# Mutations of an antibody Fv against a Buchnera aphidicola response regulator

Target, two-component response regulator from Buchnera aphidicola (possibly a single domain): MTELITLNLLGLRCPEPLMVLRKNIRSLKEGQIIRVLTDDFSSTRDIKIFCHFMKHILLSFSIKKIPYQYIIKIGKIII

Starting Fv (chains numbered sequentially; heavy-chain residues prefixed H:, light-chain residues L:, target residues unprefixed): VH: EVQLVESGGGVVQPGGSLRLSCVASGFTISGYDFNWVRQAPGKGLEWVAFVDDLGDRKYYAESVRGRFTISRDDSKNTVFLQMDSLRPEDTAIYYCAKPYVDEETYTLFSPFDHWGQGTLVTVSS VL: QSALTQPASVSGSPGQSITISCTGTSSDIGFNDYVSWYRQHPGEAPKAIIFDVSKRPSGISNRFSGSKFGNTASLTISGLQAEDEADYYCAARNTDVELLFGGGTKVTVL

Here is the predicted structure of the unmutated complex.
């Protein structure tokens, strides 16, 4: 069973959640699955777009309640 | 009324090709992922292919990878399955399936809330 | 490819309860709570009867219930009726985006 790393981005507001997400992903490996927590309304669109362009897989998200939760599988990362 | 209608099945010789269509009505396919699922006569369900809502992320079962290509044309409200290098074990009823979508959640794990009635593909010599 | 494991058949008398198991791994059934069950009567397309482990779509009898423990999901049909005679499939997508079906369980009402 793969342990999920949780990235806590609560309290951050646009554009900070995406900036911090980008920075932290640099240290992750392809195939790693993470949980991202936010409370900024704009995060859903931004994270979906980010995963699309960066070739990460957005497995799921929920914004029914705070914290908003995103489950992301990391794609190929070239150093 | 939400409907999915598959077409394009038929009888073909091994090595042949067919192109299946899944025409949606009662909703627009924009914003939905789509899957093809097949069922050989007297057998269970087998997932075949997936295409995401943007049409650029595609996944295939190992048994069909390299031979089948899923695609979509949102302007025609249609999903396609191009099947090349067909084999007798590809004989099946092919269904397209629409996932349930919640405004407040998204998951690649969503169940299929609508299925077409299927189109029969028979590969025999 | 790995499939989810279901019993090939289960039978019961009218009015009884039966349970169908579906066993996978930590990368599919054990990964999250997005397990679905589909019923298929002969000659028809499958129909969702349980999703998200235990939720019923509108129009599905409360005689159908679902649960999950670890890597095993279960479908229970209470008050078994003749119309419940069908094939039942569990489904879960793994973290490689592959959709896995169980091999199917034929339910017979005696």
């Amino acid at each position: 069973m793969t342990e999920l790393i949780t990235l806590n981005l609560l309290g951050l507001r646009c554009p900070e959640p995406l900036m911090v997400l980008r920075k932290n992903i640099r240290s992750l490996k392809e195939g790693q699955i993470i949980r991202v927590l936010t409370d900024d309304f704009s995060s859903t669109r931004d994270i979906k777009i980010f995963c699309h362009f960066m070739k990460h897989i957005l497995l799921s998200f929920s914004i029914k309640k705070i914290p908003y939760q995103y489950i992301i599988k990391i794609g190929k990362i070239i150093i | 009324e939400v409907q999915l209608v598959e077409s394009g099945g038929g009888v073909v010789q091994p090595g042949g090709s067919l192109r299946l269509s899944c025409v949606a009505s009662g909703f627009t396919i924009s914003g939905y992922d789509f899957n093809w699922v097949r069922q050989a006569p007297g057998k269970g369900l087998e997932w075949v292919a997936f295409v995401d809502d943007l049409g650029d992320r595609k996944y295939y079962a190992e048994s069909v990878r390299g031979r089948f290509t899923i695609s979509r044309d949102d302007s025609k409200n249609t999903v396609f399955l191009q099947m090349d290098s067909l084999r007798p074990e590809d004989t099946a009823i092919y269904y397209c399936a629409k996932p349930y979508v919640d405004e407040e959640t998204y998951t690649l794990f969503s169940p299929f809330d609508h299925w077409g009635q299927g189109t029969l593909v028979t590969v025999s010599s | 490819q790995s499939a989810l494991t279901q019993p090939a058949s289960v039978s019961g008398s009218p009015g009884q309860s039966i349970t169908i198991s579906c066993t996978g791994t930590s990368s599919d059934i054990g990964f999250n709570d997005y397990v679905s069950w589909y019923r298929q009567h002969p000659g028809e397309a499958p129909k969702a009867i349980i999703f998200d482990v235990s939720k019923r779509p509108s129009g599905i009898s409360n005689r159908f219930s679902g649960s999950k423990f670890g890597n095993t999901a279960s479908l229970t049909i209470s008050g078994l009726q003749a119309e419940d005679e069908a094939d039942y499939y569990c489904a879960a997508r793994n973290t490689d985006v592959e959709l896995l079906f169980g091999g199917g369980t034929k339910v017979t009402v005696l």

All structures and binding outcomes were computed, not measured.

## CDR-H3 and CDR-H2 near Cys51–Lys64

Trial 1 changed H:Tyr106 to Gly and H:Thr107 to Asn in CDR-H3, giving a predicted binder about equivalent to the starting template. Glycine gave up the ring's packing against Leu58 and Phe61 but kept the main-chain hydrogen bond to Phe61. Asparagine only grazed Leu59 and Ser60, whereas threonine had rested against Ser60. This suggested that the backbone supplied much of the hold here. Neither mutation was kept.

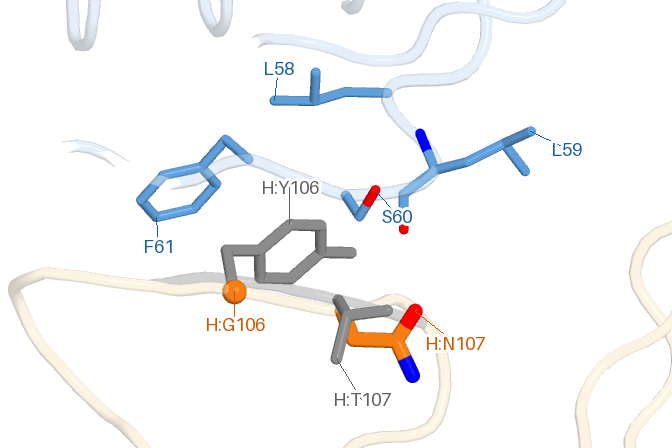
H:Tyr106 to Gly and H:Thr107 to Asn are shown beside Leu58–Phe61, with old side chains gray, new ones orange and target residues blue. These views use one predicted model apiece and draw its polar contacts as dashes; the discussion ignores those that don't recur across predictions.

In trial 2, H:Arg57 to Ile and H:Phe109 to His were introduced, and predicted binding declined. No reliable pose was obtained. In the template, the CDR-H2 arginine hydrogen-bonded to the backbone of Cys51, His52 and His56, which an isoleucine side chain cannot do. The phenylalanine lay against Leu59, a nonpolar partner probably less suited to histidine. The template was unchanged.

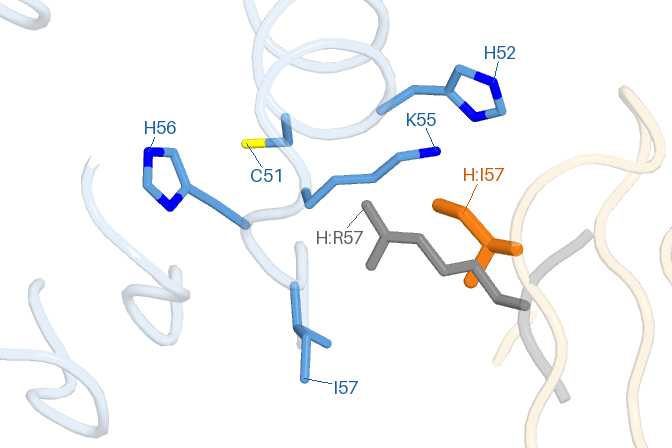
H:Arg57 to Ile is shown with Cys51, His52 and Lys55–Ile57.

Following H:Asp102 to Gly and H:Tyr106 to Glu in trial 3, predicted affinity decreased, and the pair was discarded. The complex could not be modelled with confidence. Glycine could not reproduce the aspartate's salt bridge to Lys64, and glutamate brought a charge where the ring had met Leu58 and Phe61. Either could have been responsible.

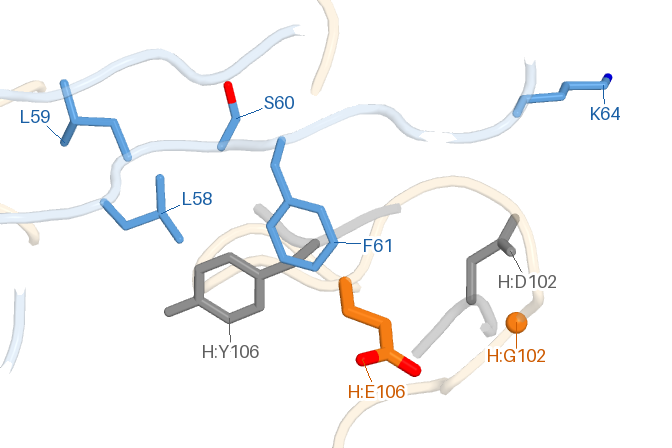
H:Tyr106 to Glu and H:Asp102 to Gly are shown with Leu58–Phe61 and Lys64.

Once H:Glu104 to Tyr and H:Leu108 to Val were made in trial 4, the modelled interaction was strengthened. Both positions kept their main-chain hydrogen bonds, to Ile63 and Leu59 respectively, and their packing against Lys64 and Leu59. Elsewhere, L:Thr95 gained side-chain contact with Lys73, while H:Arg57 lost its bonds to Cys51 and His56. The contacts did not clearly explain the gain, although β-branched valine may favor the extended backbone needed to pair with a strand. This variant became the template.

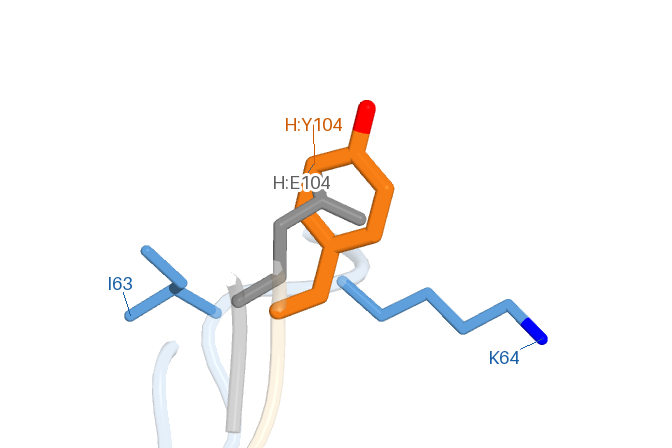
H:Glu104 to Tyr is shown with Ile63 and Lys64.

## Phe61 and the lysines Lys48 and Lys73

Trial 5 combined H:Tyr106 to Gln, H:Phe109 to Leu and L:Asp96 to Thr, yielding a far weaker predicted binder that was not retained. No dependable pose emerged. The mutations removed the aromatic rings facing Phe61 and Leu59, along with the CDR-L3 carboxylate that formed a salt bridge with Lys73. Their individual costs could not be separated.

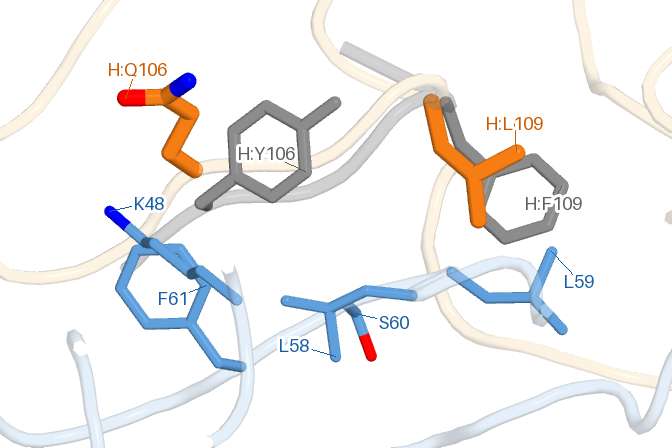
H:Tyr106 to Gln and H:Phe109 to Leu are shown with Lys48 and Leu58–Phe61.

When trial 6 introduced H:Asp53 to Trp and H:Tyr106 to Ser, predicted binding declined steeply. Serine preserved both the backbone bond and the packing with Phe61. In CDR-H2, however, the aspartate had formed a salt bridge with Lys48, and tryptophan found no stable partner. Since the lysine needs an acid for such pairing, this seemed the likelier cause. The template stood.

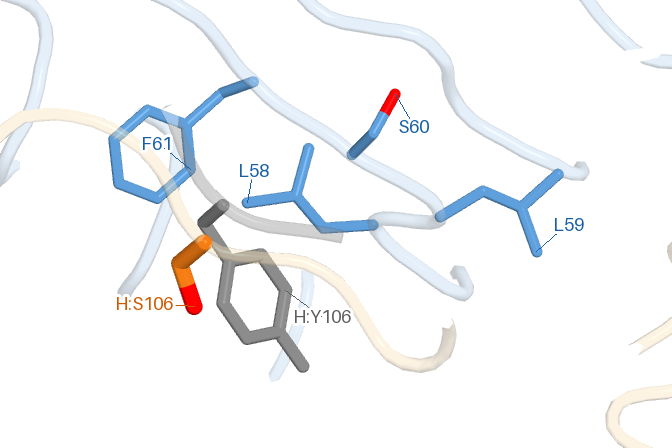
H:Tyr106 to Ser is shown with Leu58–Phe61.

Predicted affinity after H:Asp53 to Gln, H:Tyr59 to Ile and H:Tyr106 to Gln in trial 7 decreased sharply, and the set was dropped. H:Gln106 maintained the contacts with Phe61, while H:Ile59 lost the tyrosine's marginal contact with Ile57. Neutral H:Gln53 also failed to engage Lys48, consistent with a need for negative charge. As in trial 6, the side-chain hydrogen bond from L:Thr95 to Lys73 gave way to a backbone bond.

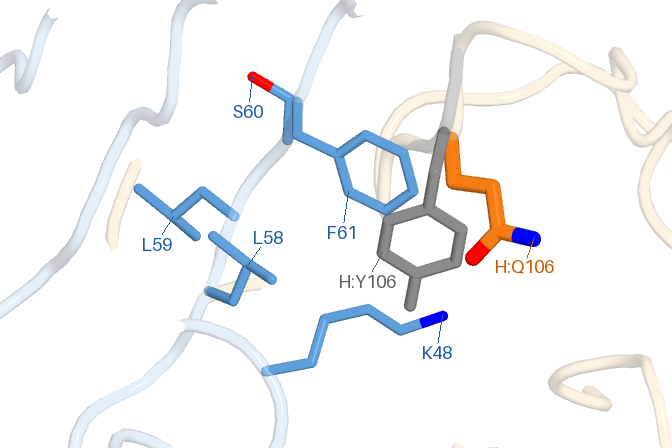
H:Tyr106 to Gln is shown with Lys48 and Leu58–Phe61.

## The Ser60–Ile71 surface and the N-terminus

With H:Leu54 to Gln, H:Val101 to His and H:Thr105 to Trp in place in trial 8, the modelled interaction was strengthened. Neither H:Gln54 nor H:His101 made a lasting target contact. Threonine had reached only Ser62, but the broad indole spread over Ser60, Phe61, Ser62, Gln69 and Ile71, spanning neighboring strands. H:Thr107 also gained a hydrogen bond to Ser60, and L:Phe31 formed backbone bonds with Thr2. Tryptophan was the most plausible contributor, though it was not tested alone. All three mutations entered the template.

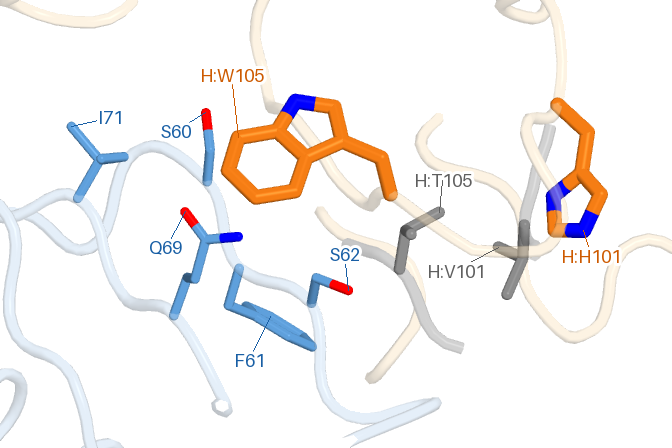
H:Thr105 to Trp and H:Val101 to His are shown with Ser60–Ser62, Gln69 and Ile71.

The trial 9 variant, carrying H:Tyr104 to Trp, H:Trp105 to Phe and L:Thr95 to Glu, was predicted to bind much more weakly than the template and was set aside. H:Trp104 added packing against Ile63, but H:Phe105 reached only Ser62, suggesting that a single ring was too small for this surface. L:Glu95 made a backbone bond to Lys73 but no salt bridge, and lost the threonine's packing with Ile33 and Lys73. The bonds from H:Thr107 to Ser60 and from L:Phe31 to Thr2 also disappeared.

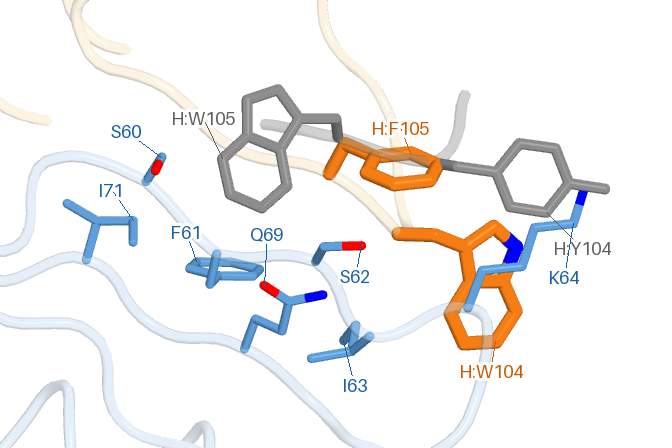
H:Trp105 to Phe and H:Tyr104 to Trp are shown with Ser60–Lys64, Gln69 and Ile71.

On introducing H:Tyr59 to Trp and L:Phe31 to Tyr in trial 10, predicted binding fell markedly. H:Trp59 gained packing against Ile57, but the pose shifted and H:Trp105 left Ser60 and Phe61. In CDR-L1, phenylalanine had bonded to Thr2 through its backbone and nestled against Thr2 and Ile33, whereas tyrosine merely brushed Ile33. The added hydroxyl may have fitted poorly there. Neither mutation was adopted.

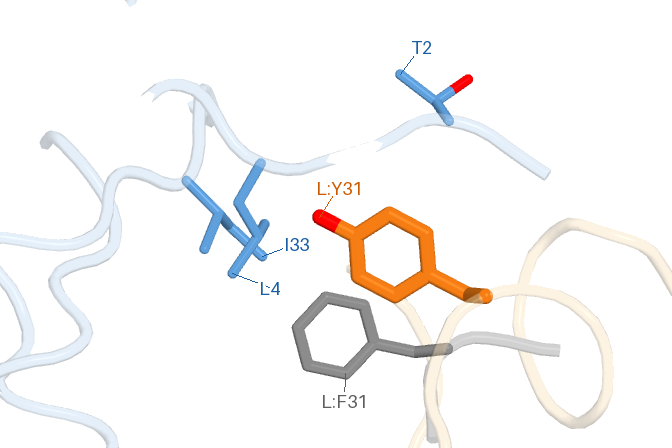
L:Phe31 to Tyr is shown with Thr2, Leu4 and Ile33.

In trial 11, expected affinity following H:Trp105 to Thr, H:Phe109 to His and L:Phe31 to Tyr decreased greatly, leaving the template unchanged. Threonine again covered only Ser62, the H:Thr107 bond to Ser60 was lost, and histidine did not maintain contact with Leu59. L:Tyr31 lay against Ile33 but again lacked the Thr2 contacts. Reduced burial of nonpolar surface probably contributed.

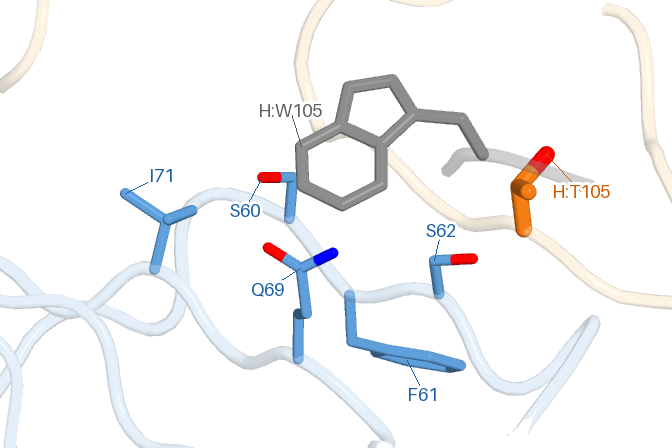
H:Trp105 to Thr is shown with Ser60–Ser62, Gln69 and Ile71.

## The Ile63–Lys65 loop and adjoining strands

Once trial 12 made H:Tyr104 to His and H:Phe112 to Leu, the predicted interaction was strengthened, and both were carried into the template. Tyrosine had bonded through its backbone to Ser62 and lain against Lys64. Histidine restored main-chain pairing with Ile63 and leaned on Lys65. A compact, largely neutral ring may suit this basic loop. Position H:112 had no steady target contact before or after, so any effect there was presumably indirect.

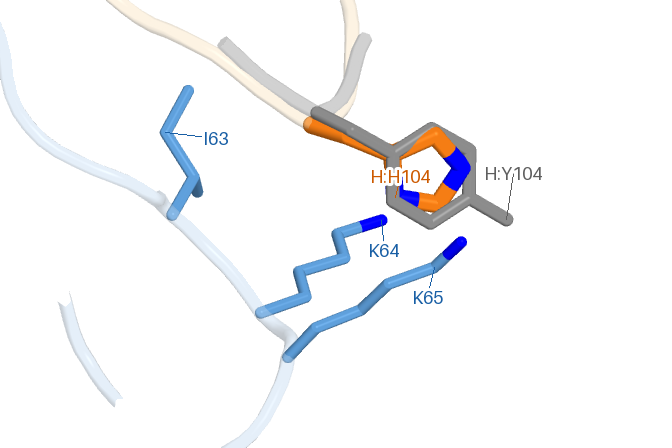
H:Tyr104 to His is shown with Ile63–Lys65.

Trial 13 changed H:His104 to Arg, H:Tyr106 to Arg and L:Asn32 to Ser, producing a far weaker predicted binder that was not kept. H:Arg104 lost the Ile63 pairing and placed its positive charge near Lys65, where repulsion was likely. H:Arg106 retained the Phe61 contacts but lost the tyrosine's packing against Ile63. The shorter L:Ser32 scarcely reached Met1, on which asparagine had rested.

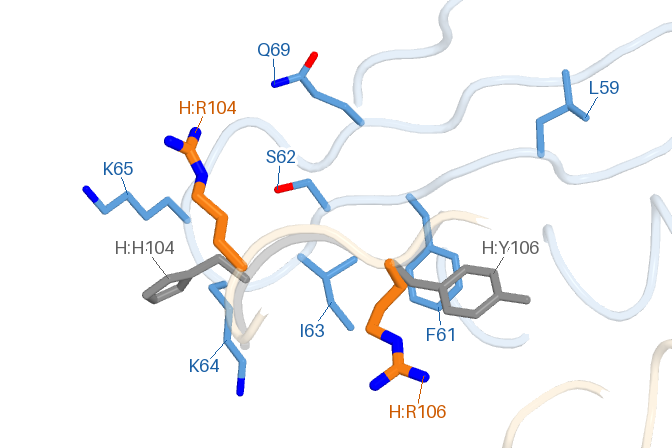
H:His104 to Arg and H:Tyr106 to Arg are shown with Leu59, Phe61–Lys65 and Gln69.

When H:Trp105 to Val, H:Tyr106 to Trp and L:Asn32 to Ile were introduced in trial 14, modelled binding declined substantially. H:Trp106 extended along Leu58–Phe61, and L:Ile32 still met Met1. Valine, however, touched only Ser62, and the H:Thr107 bond to Ser60 was lost again. A tryptophan one position along apparently could not replace the indole reaching Gln69 and Ile71. The template was retained.

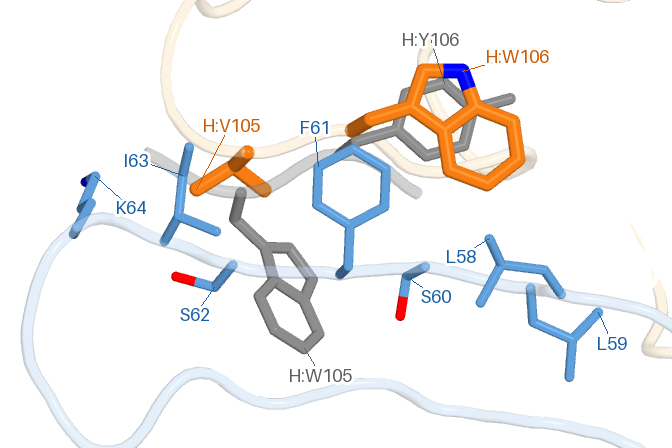
H:Tyr106 to Trp and H:Trp105 to Val are shown with Leu58–Lys64.

Following H:Tyr59 to Arg and L:Asp96 to Val in trial 15, predicted affinity decreased sharply, and the pair was rejected. As in trial 5, removal of the acid facing Lys73 coincided with an unreliable pose. Arginine also brought charge to a position bordering nonpolar Ile57, so the salt bridge's role remained an inference.

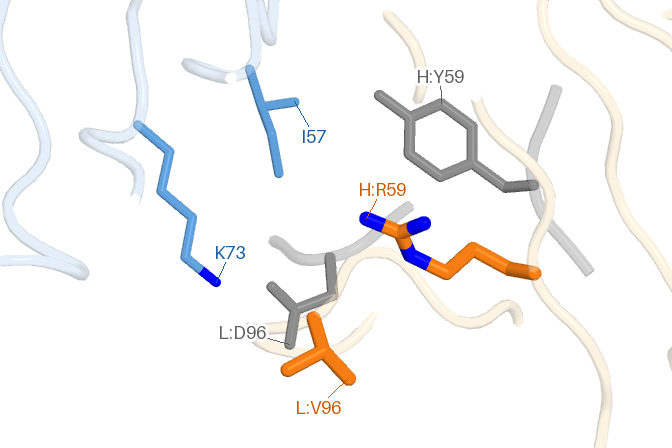
L:Asp96 to Val and H:Tyr59 to Arg are shown with Ile57 and Lys73.

## The interface as a whole

The best design came from trial 12. It carried H:Leu54 to Gln, H:Val101 to His, H:Glu104 to His, H:Thr105 to Trp, H:Leu108 to Val and H:Phe112 to Leu. Its interface was modelled confidently, and its predicted binding was far better than that of the starting Fv.

Final Fv: VH: EVQLVESGGGVVQPGGSLRLSCVASGFTISGYDFNWVRQAPGKGLEWVAFVDDQGDRKYYAESVRGRFTISRDDSKNTVFLQMDSLRPEDTAIYYCAKPYHDEHWYTVFSPLDHWGQGTLVTVSS VL: QSALTQPASVSGSPGQSITISCTGTSSDIGFNDYVSWYRQHPGEAPKAIIFDVSKRPSGISNRFSGSKFGNTASLTISGLQAEDEADYYCAARNTDVELLFGGGTKVTVL

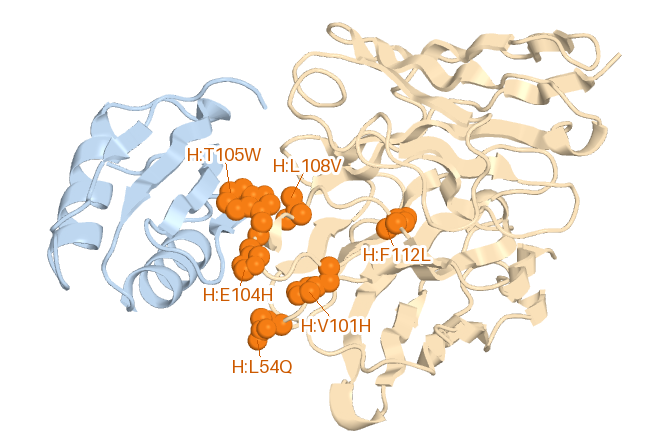
The final complex is shown with the target pale blue, the binder pale orange and side chains differing from the start as orange spheres.

Although no mutation was tested alone, the predictions favored a CDR-H3 that paired its backbone with Leu59, Phe61 and Ile63 through H:Val108, H:Tyr106 and H:His104. Along this segment they favored tryptophan at H:105 to cover the neighboring strands, threonine at H:107 to bond with Ser60, and phenylalanine at H:109 against Leu59. H:106 kept its backbone bond with varied side chains, but no variant replacing its tyrosine was an improvement. Around this core, the favored residues were L:Phe31 and L:Asn32 at the N-terminus, L:Thr95 and acidic L:Asp96 at Lys73, and H:Arg57 as a donor to the target backbone.

The predictions argued against smaller side chains at H:105, positive charge beside Lys65, tyrosine at L:31 and loss of the acid at L:96. Variants replacing H:Asp53 or H:Tyr59 also fared poorly, although neither residue was among the final design's main contacts.